# Side-chain changes in a nanobody against an ArsR-type helix-turn-helix protein

A histidine sits on one of the target's helices, its polar ring set among greasy isoleucine and leucine side chains. The target is an HTH arsR-type domain-containing protein from a Flavobacteriales bacterium, and the binder was a 122-residue nanobody. Every structure and every conclusion about binding here comes from computational prediction, not measurement.

Target sequence: MANTNNPIIQSALLLKSIGHPIRVSIIIELSKHSSMTVTQLSNYLSIDQPIMSLHLAILRKQHIIKVKKDGKNSFYSIEDIAIKQIVNLVYNTRQ

Starting nanobody: QVQLVESGGGLVQAGGSLRLSCAASGSLSNLDYMGWYRQAPGKQRELVAVINTDGDTLYADSVEGRSTISSDNAKNTVYLQLSSLKPEDTAVYYCNAYKRRSSWSLGYVSYWGQGTQVTVSS

A model of the two together, with the target as the first chain:
Amino acid sequence: MANTNNPIIQSALLLKSIGHPIRVSIIIELSKHSSMTVTQLSNYLSIDQPIMSLHLAILRKQHIIKVKKDGKNSFYSIEDIAIKQIVNLVYNTRQ
Amino acid sequence: QVQLVESGGGLVQAGGSLRLSCAASGSLSNLDYMGWYRQAPGKQRELVAVINTDGDTLYADSVEGRSTISSDNAKNTVYLQLSSLKPEDTAVYYCNAYKRRSSWSLGYVSYWGQGTQVTVSS
Repeated sequence: MANTNNPIIQSALLLKSIGHPIRVSIIIELSKHSSMTVTQLSNYLSIDQPIMSLHLAILRKQHIIKVKKDGKNSFYSIEDIAIKQIVNLVYNTRQ
Repeated sequence: QVQLVESGGGLVQAGGSLRLSCAASGSLSNLDYMGWYRQAPGKQRELVAVINTDGDTLYADSVEGRSTISSDNAKNTVYLQLSSLKPEDTAVYYCNAYKRRSSWSLGYVSYWGQGTQVTVSS
């Protein structure tokens, strides 16, 4: 990435990171629930756990979601409120 | 309808390296993910690494920093480079692929190779 400090480029990369049906689905589900595990997300969306974990990692690396360990479980939740609002706005206008 | 053929396994001394290859053939449309699993004797099959068509990767904690998954889309081949091998890496390594059930589905069908043995001697 040539210049990640440029706000326009950073914003474009962030928006690009949510441009996948599975990642949009993750953000929608985490908006409905305070937090979810990989197993809960995988079961709800009927997506194999390795695939789910890959997409969660993509979102976490972009700081869109965060993970909190509680015992043996890892709970994912929304970290970027602006992305949450953007995704839900776009989704709701297509209902 | 997808065939996966692994190669590159073998016997290697601890601290050594191996490169596993997996060639895919057959009906390859919507083959969105490929990866590697391994199964040691008496243990459950576990994920090693997965890669998607955009080059995004995920590694199991046990091999992170010691493995690299990569793809050659022109050859429909996925590679797993293992380095700093330990005796606990001894297992049968299976190539795996996920094909989307339809262009509008979030669901996948998985395909498996027959496996290649990796044995790491102390």

Numbering runs sequentially along each chain and follows no antibody scheme. In the starting model, the binder's Tyr33 (CDR1) hydrogen-bonded to that histidine, His55, and lay against target Ile51 and Leu54. From CDR2, Asn52 met target Leu54, Asp56 met Ile58, and Leu58 covered Ser53 and Leu54. From CDR3, Tyr98 rested on target Asp48 and Ile51, Leu106 on Pro21 and Ile47, and Tyr108 on Ile51. Framework Leu47 sat against target Pro50.

Each design was built on the current lead, initially this nanobody, and compared with it.

## L106I

With L106I, binding was expected to decrease relative to the current lead. Isoleucine kept this CDR3 position on target Pro21 and Ile47 and also reached Ile22. It branches closer to the backbone than leucine, which may have suited this loop less well, but the contacts alone did not explain the loss.

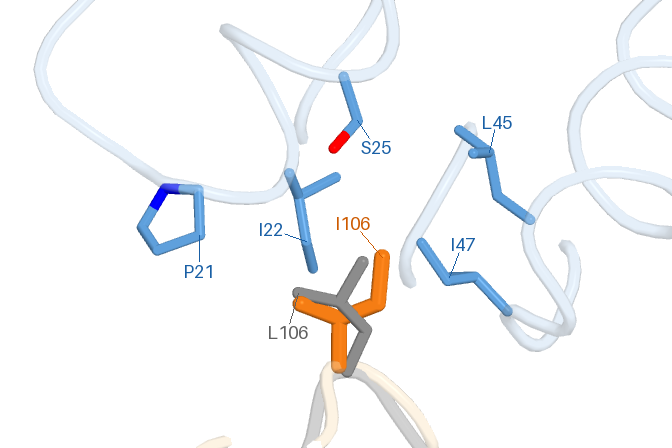
L106I beside target Pro21, Ile22 and Ile47, with the old side chain gray, the new one orange and target residues blue. In every panel, a dashed line is a polar contact in that particular model; the text counts only contacts that most of the models share.

## Y33D

The predicted consequence of Y33D for complex formation was a loss. Aspartate hydrogen-bonded to target His20 as well as His55 and touched Ile22 and Ile51, but left Leu54. The pose shifted: binder Asp32 reached Pro21 and Tyr37 bonded to Asp48, while Asn52 lost Leu54, Leu58 lost Ser53 and Tyr98 lost Asp48. The new polar contacts apparently did not repay the packing given up.

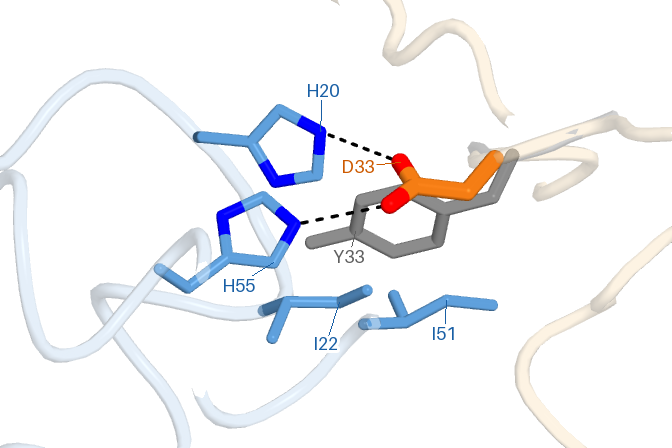
Y33D near target His20, Ile22, Ile51 and His55, with the old binder laid onto the new pose.

## D56K

The D56K variant was predicted to engage the target far less strongly than the current lead. Asp56 in CDR2 had rested against target Ile58, and with lysine the complex could not be placed reliably. Reversing the charge or lengthening the side chain may have been responsible, though there were no dependable new contacts to check.

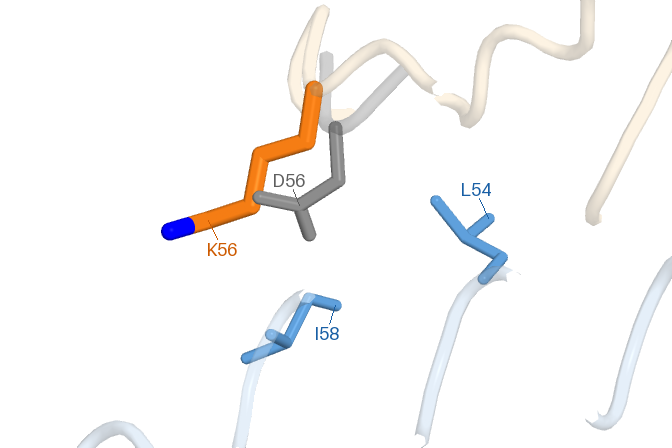
D56K beside target Leu54 and Ile58.

## G107Q

Once G107Q was introduced, binding was expected to increase. Both the old glycine and the new glutamine only grazed target Ser46, and the binder's Leu106 lost its contact with Ile47, so the contacts offered no clear explanation. Replacing a flexible glycine may have steadied CDR3. This design became the current lead.

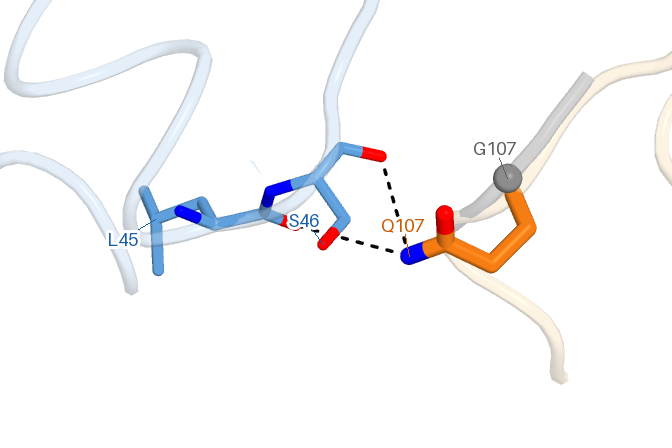
G107Q next to target Leu45 and Ser46.

## L31I

For L31I, the predictions showed no real difference in complex formation. Neither leucine nor isoleucine at this CDR1 position made lasting contact with the target, and the change was not kept.

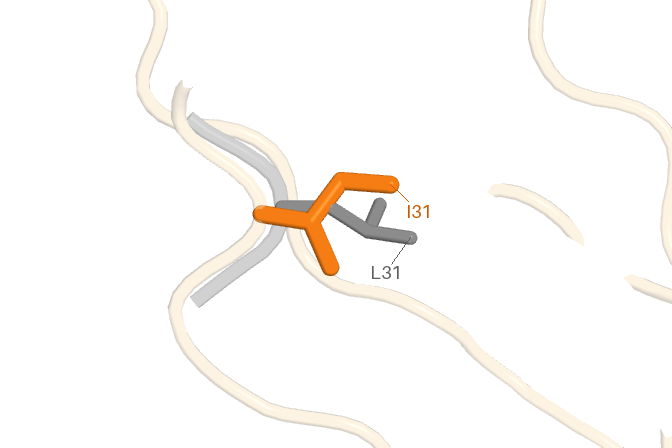
L31I, with no target residue close enough to be drawn.

## Y98W

The Y98W variant engaged the target less strongly than the current lead in the predictions. Tryptophan retained tyrosine's contacts with target Asp48 and Ile51 and extended to Pro50, while the binder's Leu47 lost its hold on that proline. The larger ring may have crowded out a useful framework contact.

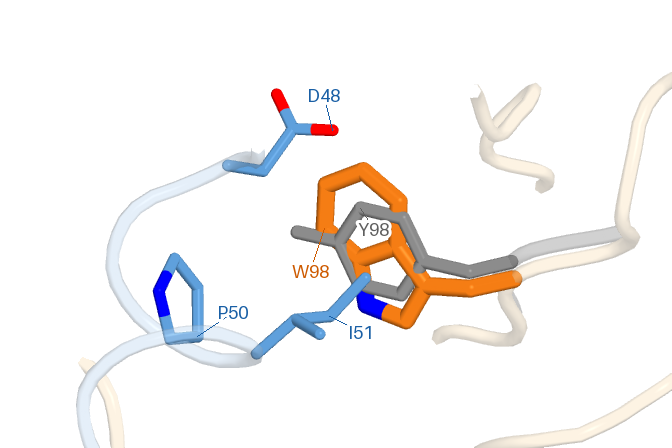
Y98W against target Asp48, Pro50 and Ile51.

## T57E

With T57E, binding was expected to stay about level. Threonine at this CDR2 position had only brushed target Leu54, and glutamate brushed both Leu54 and Lys61. Opposite charges can attract, but so glancing an encounter seemed to add little, and threonine stayed.

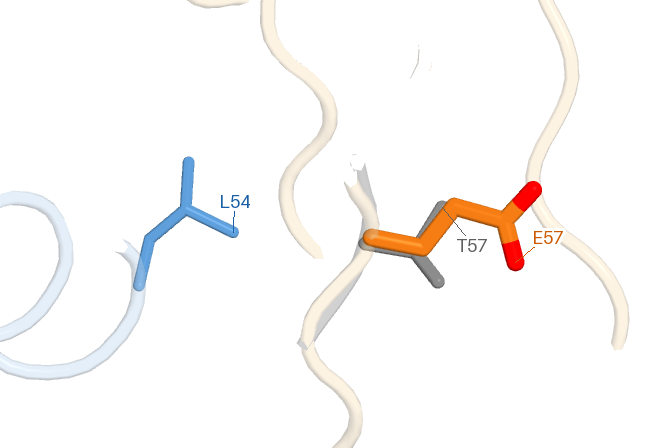
T57E near target Leu54.

## D56L/L106M

Together, D56L and L106M brought a large predicted loss in complex formation. Asp56 had contacted target Ile58 and Leu106 had contacted Pro21, but the variant yielded no trustworthy binding arrangement. Neither change was tried alone. The result did echo D56K, which also removed the aspartate.

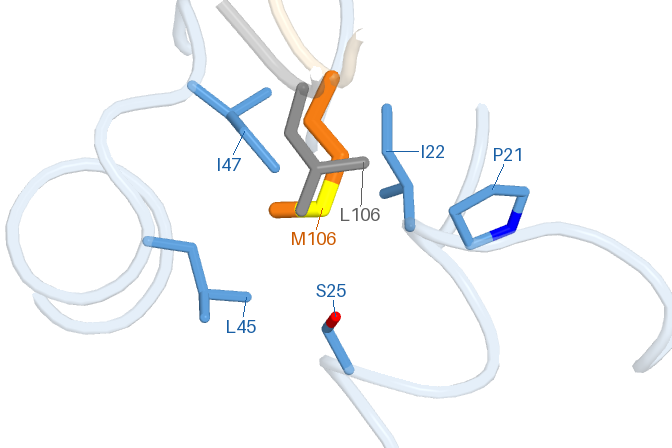
L106M among target Pro21, Ile22, Ser25, Leu45 and Ile47.

## N52S/Y108H

The N52S/Y108H variant was predicted to engage the target more strongly than the current lead. In CDR2, the shorter serine only skimmed target Leu54, where asparagine had packed, and the binder's Tyr33 also came off Leu54. In CDR3, histidine preserved tyrosine's contact with Ile51.

Smaller side chains may have let the surfaces settle together, but the contacts did not account for the gain, and neither change could be credited alone. Both joined G107Q in the current lead.

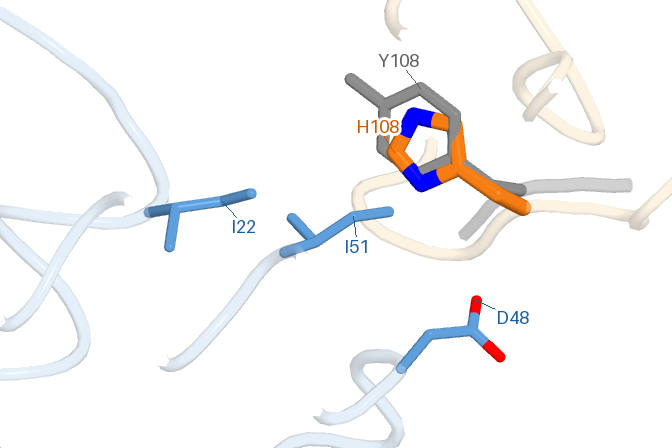
Y108H near target Ile22, Asp48 and Ile51.

## V50W/Y98G

Once V50W and Y98G were combined, binding was expected to fall sharply. Val50 in CDR2 had lightly touched target Pro50 and Leu54, and Tyr98 had covered Asp48 and Ile51. No reliable pose emerged afterward. Added bulk at one position, a missing ring at the other, or both could have been the cause.

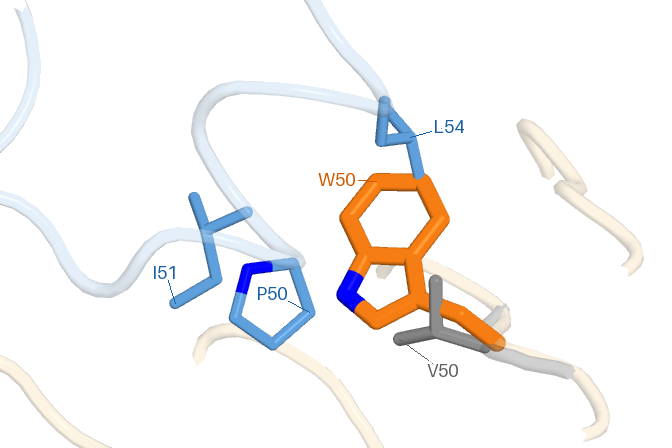
V50W near target Pro50, Ile51 and Leu54, with the variant laid onto the earlier design's pose.

## Y33D/L106G

The computed effect of Y33D/L106G on complex formation was a large loss. Asp33 again bonded to target His20 and His55 and touched Ile22, this time giving up Ile51. Gly106 left Pro21 and merely grazed Ser25 and Leu45.

The pose moved again. Binder Asp32 met Pro21 and Ile22, and Tyr37 bonded to Asp48, but Asp56 lost Ile58, Leu58 lost Ser53 and Tyr98 lost Asp48. The resemblance to Y33D alone suggested that the aspartate drove the shift, while the glycine's share of the loss remained uncertain.

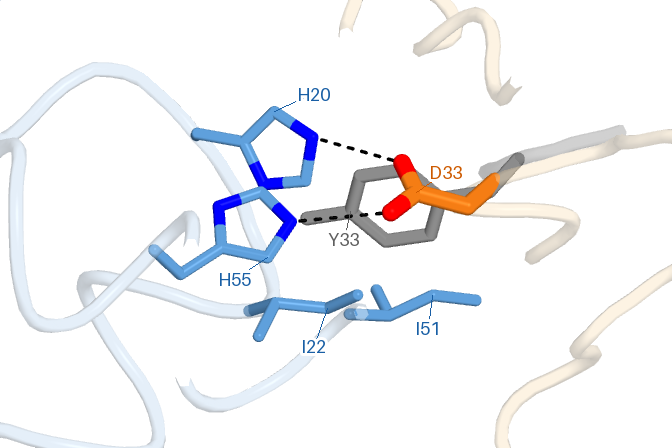
Y33D with target His20, Ile22, Ile51 and His55, the old binder laid onto the new pose.

## S29F

The S29F variant was modelled as engaging the target about as strongly as the current lead. Serine at this CDR1 position had no consistent target partner, and the much larger phenylalanine found none either. Serine was retained.

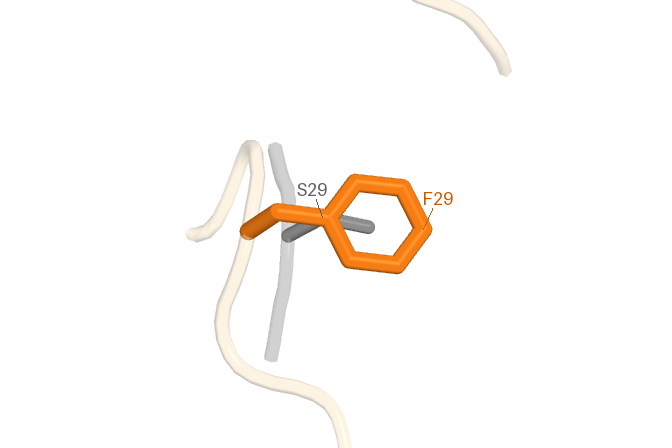
S29F, with no target residue within drawing distance.

## L31I

When L31I was tried again, now alongside N52S/Y108H, binding was expected to stay roughly level. Position 31 still made no sustained contact with either side chain, and leucine remained.

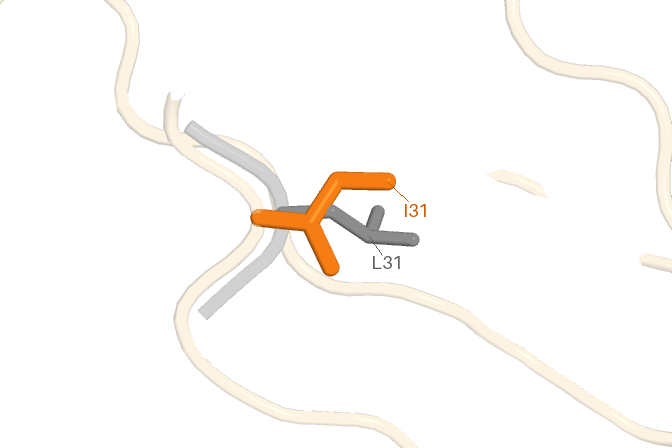
L31I, again with no target residue near enough to be drawn.

## W104T

W104T made no appreciable difference to predicted complex formation. Tryptophans often anchor interfaces, but this one in CDR3 had no stable contact with the target, nor did the threonine that replaced it. The change was not carried forward.

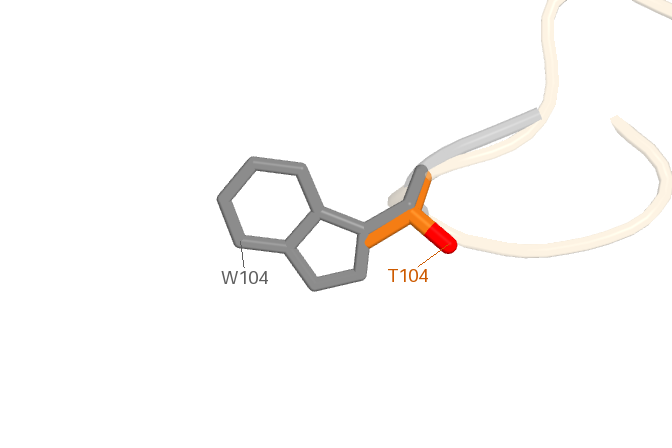
W104T, with no target residue close enough to be shown.

## Y98N

The Y98N variant was predicted to engage the target far less strongly than the current lead. Asparagine lost target Asp48 and only just reached Ile51, and the binder's Leu47 came off Pro50. As a single change, it tied the loss to position 98, where a short polar side chain probably could not fill the ring's space or support the neighboring packing.

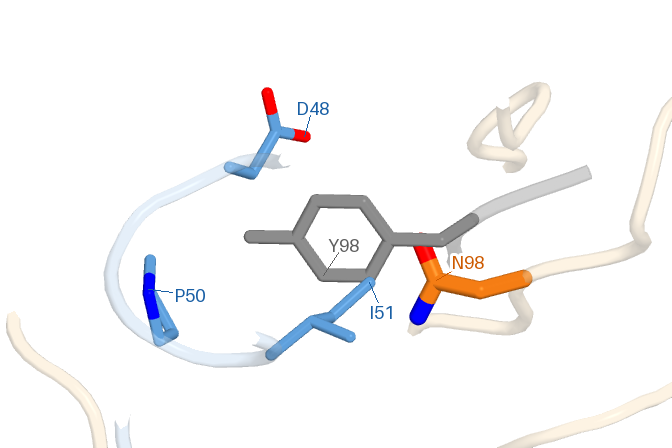
Y98N beside target Asp48, Pro50 and Ile51.

## L28T/L106I

With L28T/L106I, binding was expected to remain about level. Position 28 in CDR1 had no steady contact before or after. Ile106 kept target Pro21 and added Ile22 and Ile47, and the binder's Gln107 gained a hydrogen bond to the backbone of Leu45.

L106I had been unfavorable in the starting nanobody, so the intervening changes or L28T may have offset its cost. Broader contact again brought no advantage, and neither change was kept.

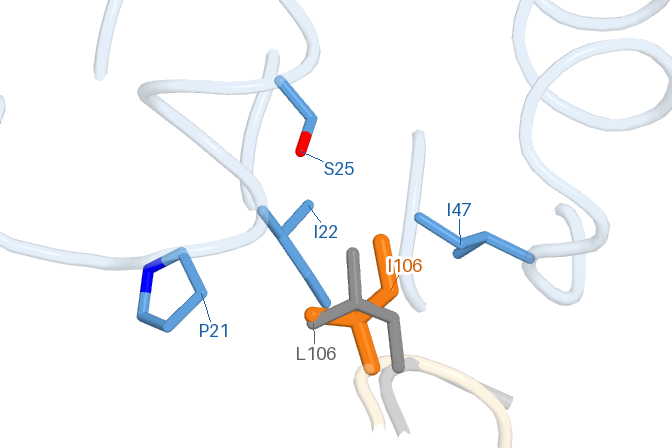
L106I against target Pro21, Ile22, Ser25 and Ile47.

## S102G/S103P

For S102G/S103P, predicted complex formation was essentially unchanged. Glycine loosens a backbone and proline constrains it, but these CDR3 positions made no persistent target contact in either form. Both serines stayed.

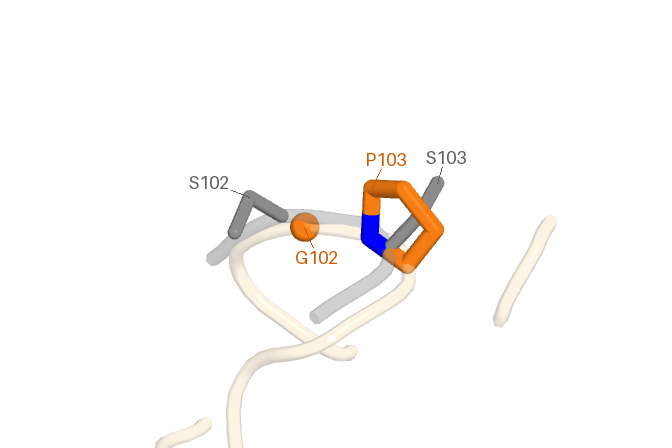
S102G and S103P, with no target residue close enough to be drawn.

## Y98L/L106H

The Y98L/L106H variant engaged the target much less strongly than the current lead in the models. Leu98 held target Ile51 but lost Asp48, while His106 traded Pro21 for Ile22 and Ile47. The binder's Tyr33 regained Leu54. Losing the ring at 98 fitted the earlier results, although a polar histidine among hydrophobic residues may also have contributed.

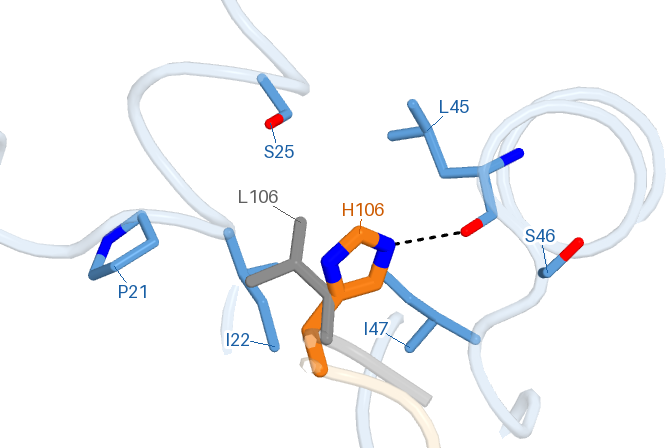
L106H near target Pro21, Ile22, Ser46 and Ile47.

## Y98Q/L106V

Once Y98Q and L106V were made together, binding was expected to drop steeply. Gln98 kept target Ile51 and replaced the packing against Asp48 with a hydrogen bond. Val106 touched Pro21, Ile22 and Ile47, but the binder's His108 lost Ile51. The changes were not separated, though a flexible amide was plausibly a poor substitute for tyrosine's broad ring.

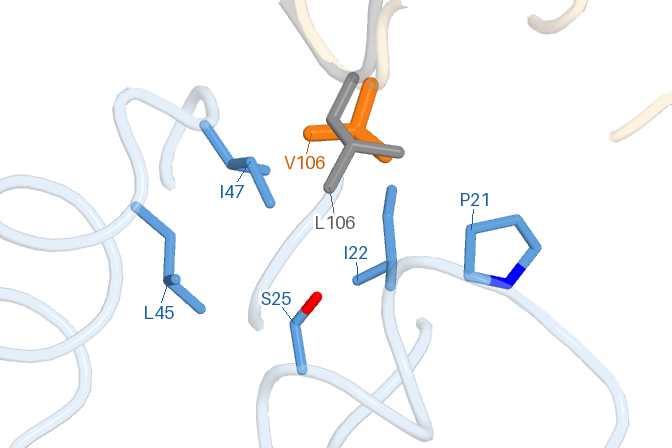
L106V beside target Pro21, Ile22 and Ile47.

## The resulting design and what the target favors

The best design overall was N52S/G107Q/Y108H, predicted to bind far better than the starting nanobody. Its interface was modelled with confidence, and in it Gln107 packed against target Ser46 and Asp56 against both Leu54 and Ile58.

Final nanobody: QVQLVESGGGLVQAGGSLRLSCAASGSLSNLDYMGWYRQAPGKQRELVAVISTDGDTLYADSVEGRSTISSDNAKNTVYLQLSSLKPEDTAVYYCNAYKRRSSWSLQHVSYWGQGTQVTVSS

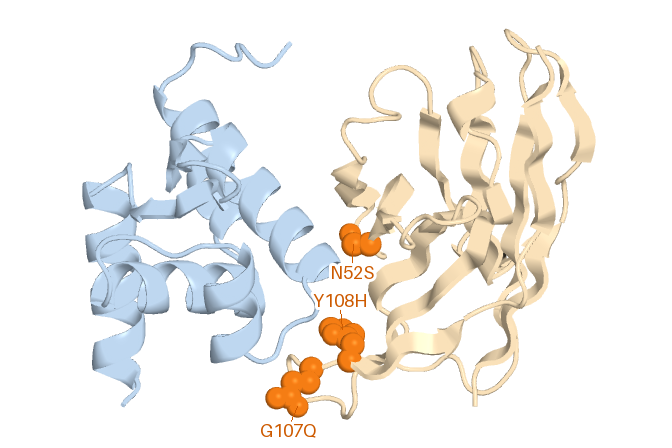
The whole final complex, with the target pale blue, the binder pale orange and the side chains that differ from the start as orange spheres.

The predictions favored a binder that covered target Ile51 with rings. Tyr98 spanned Asp48 and Ile51, and every design that replaced it fared worse, whether with tryptophan or something smaller. Tyr33 combined packing on Ile51 with a hydrogen bond to His55, and both designs with aspartate there shifted the pose unfavorably. His108 also lay on Ile51, though its benefit was seen only together with the small Ser52.

Around this center, the models favored aspartate at binder position 56, since both designs lacking it lost a dependable pose, and glutamine over glycine at 107. Leucine at 106, against target Pro21, was never bettered. Binder Leu47 on target Pro50 and binder Leu58 on Ser53 and Leu54 supplied further hydrophobic packing, but were not varied.

The changes tried at binder positions 28, 29, 31, 57 and 102 to 104 offered no predicted gain. Above all, the predictions argued against replacing Tyr98, Tyr33 or Asp56, and against trading close-fitting rings for extra hydrogen bonds.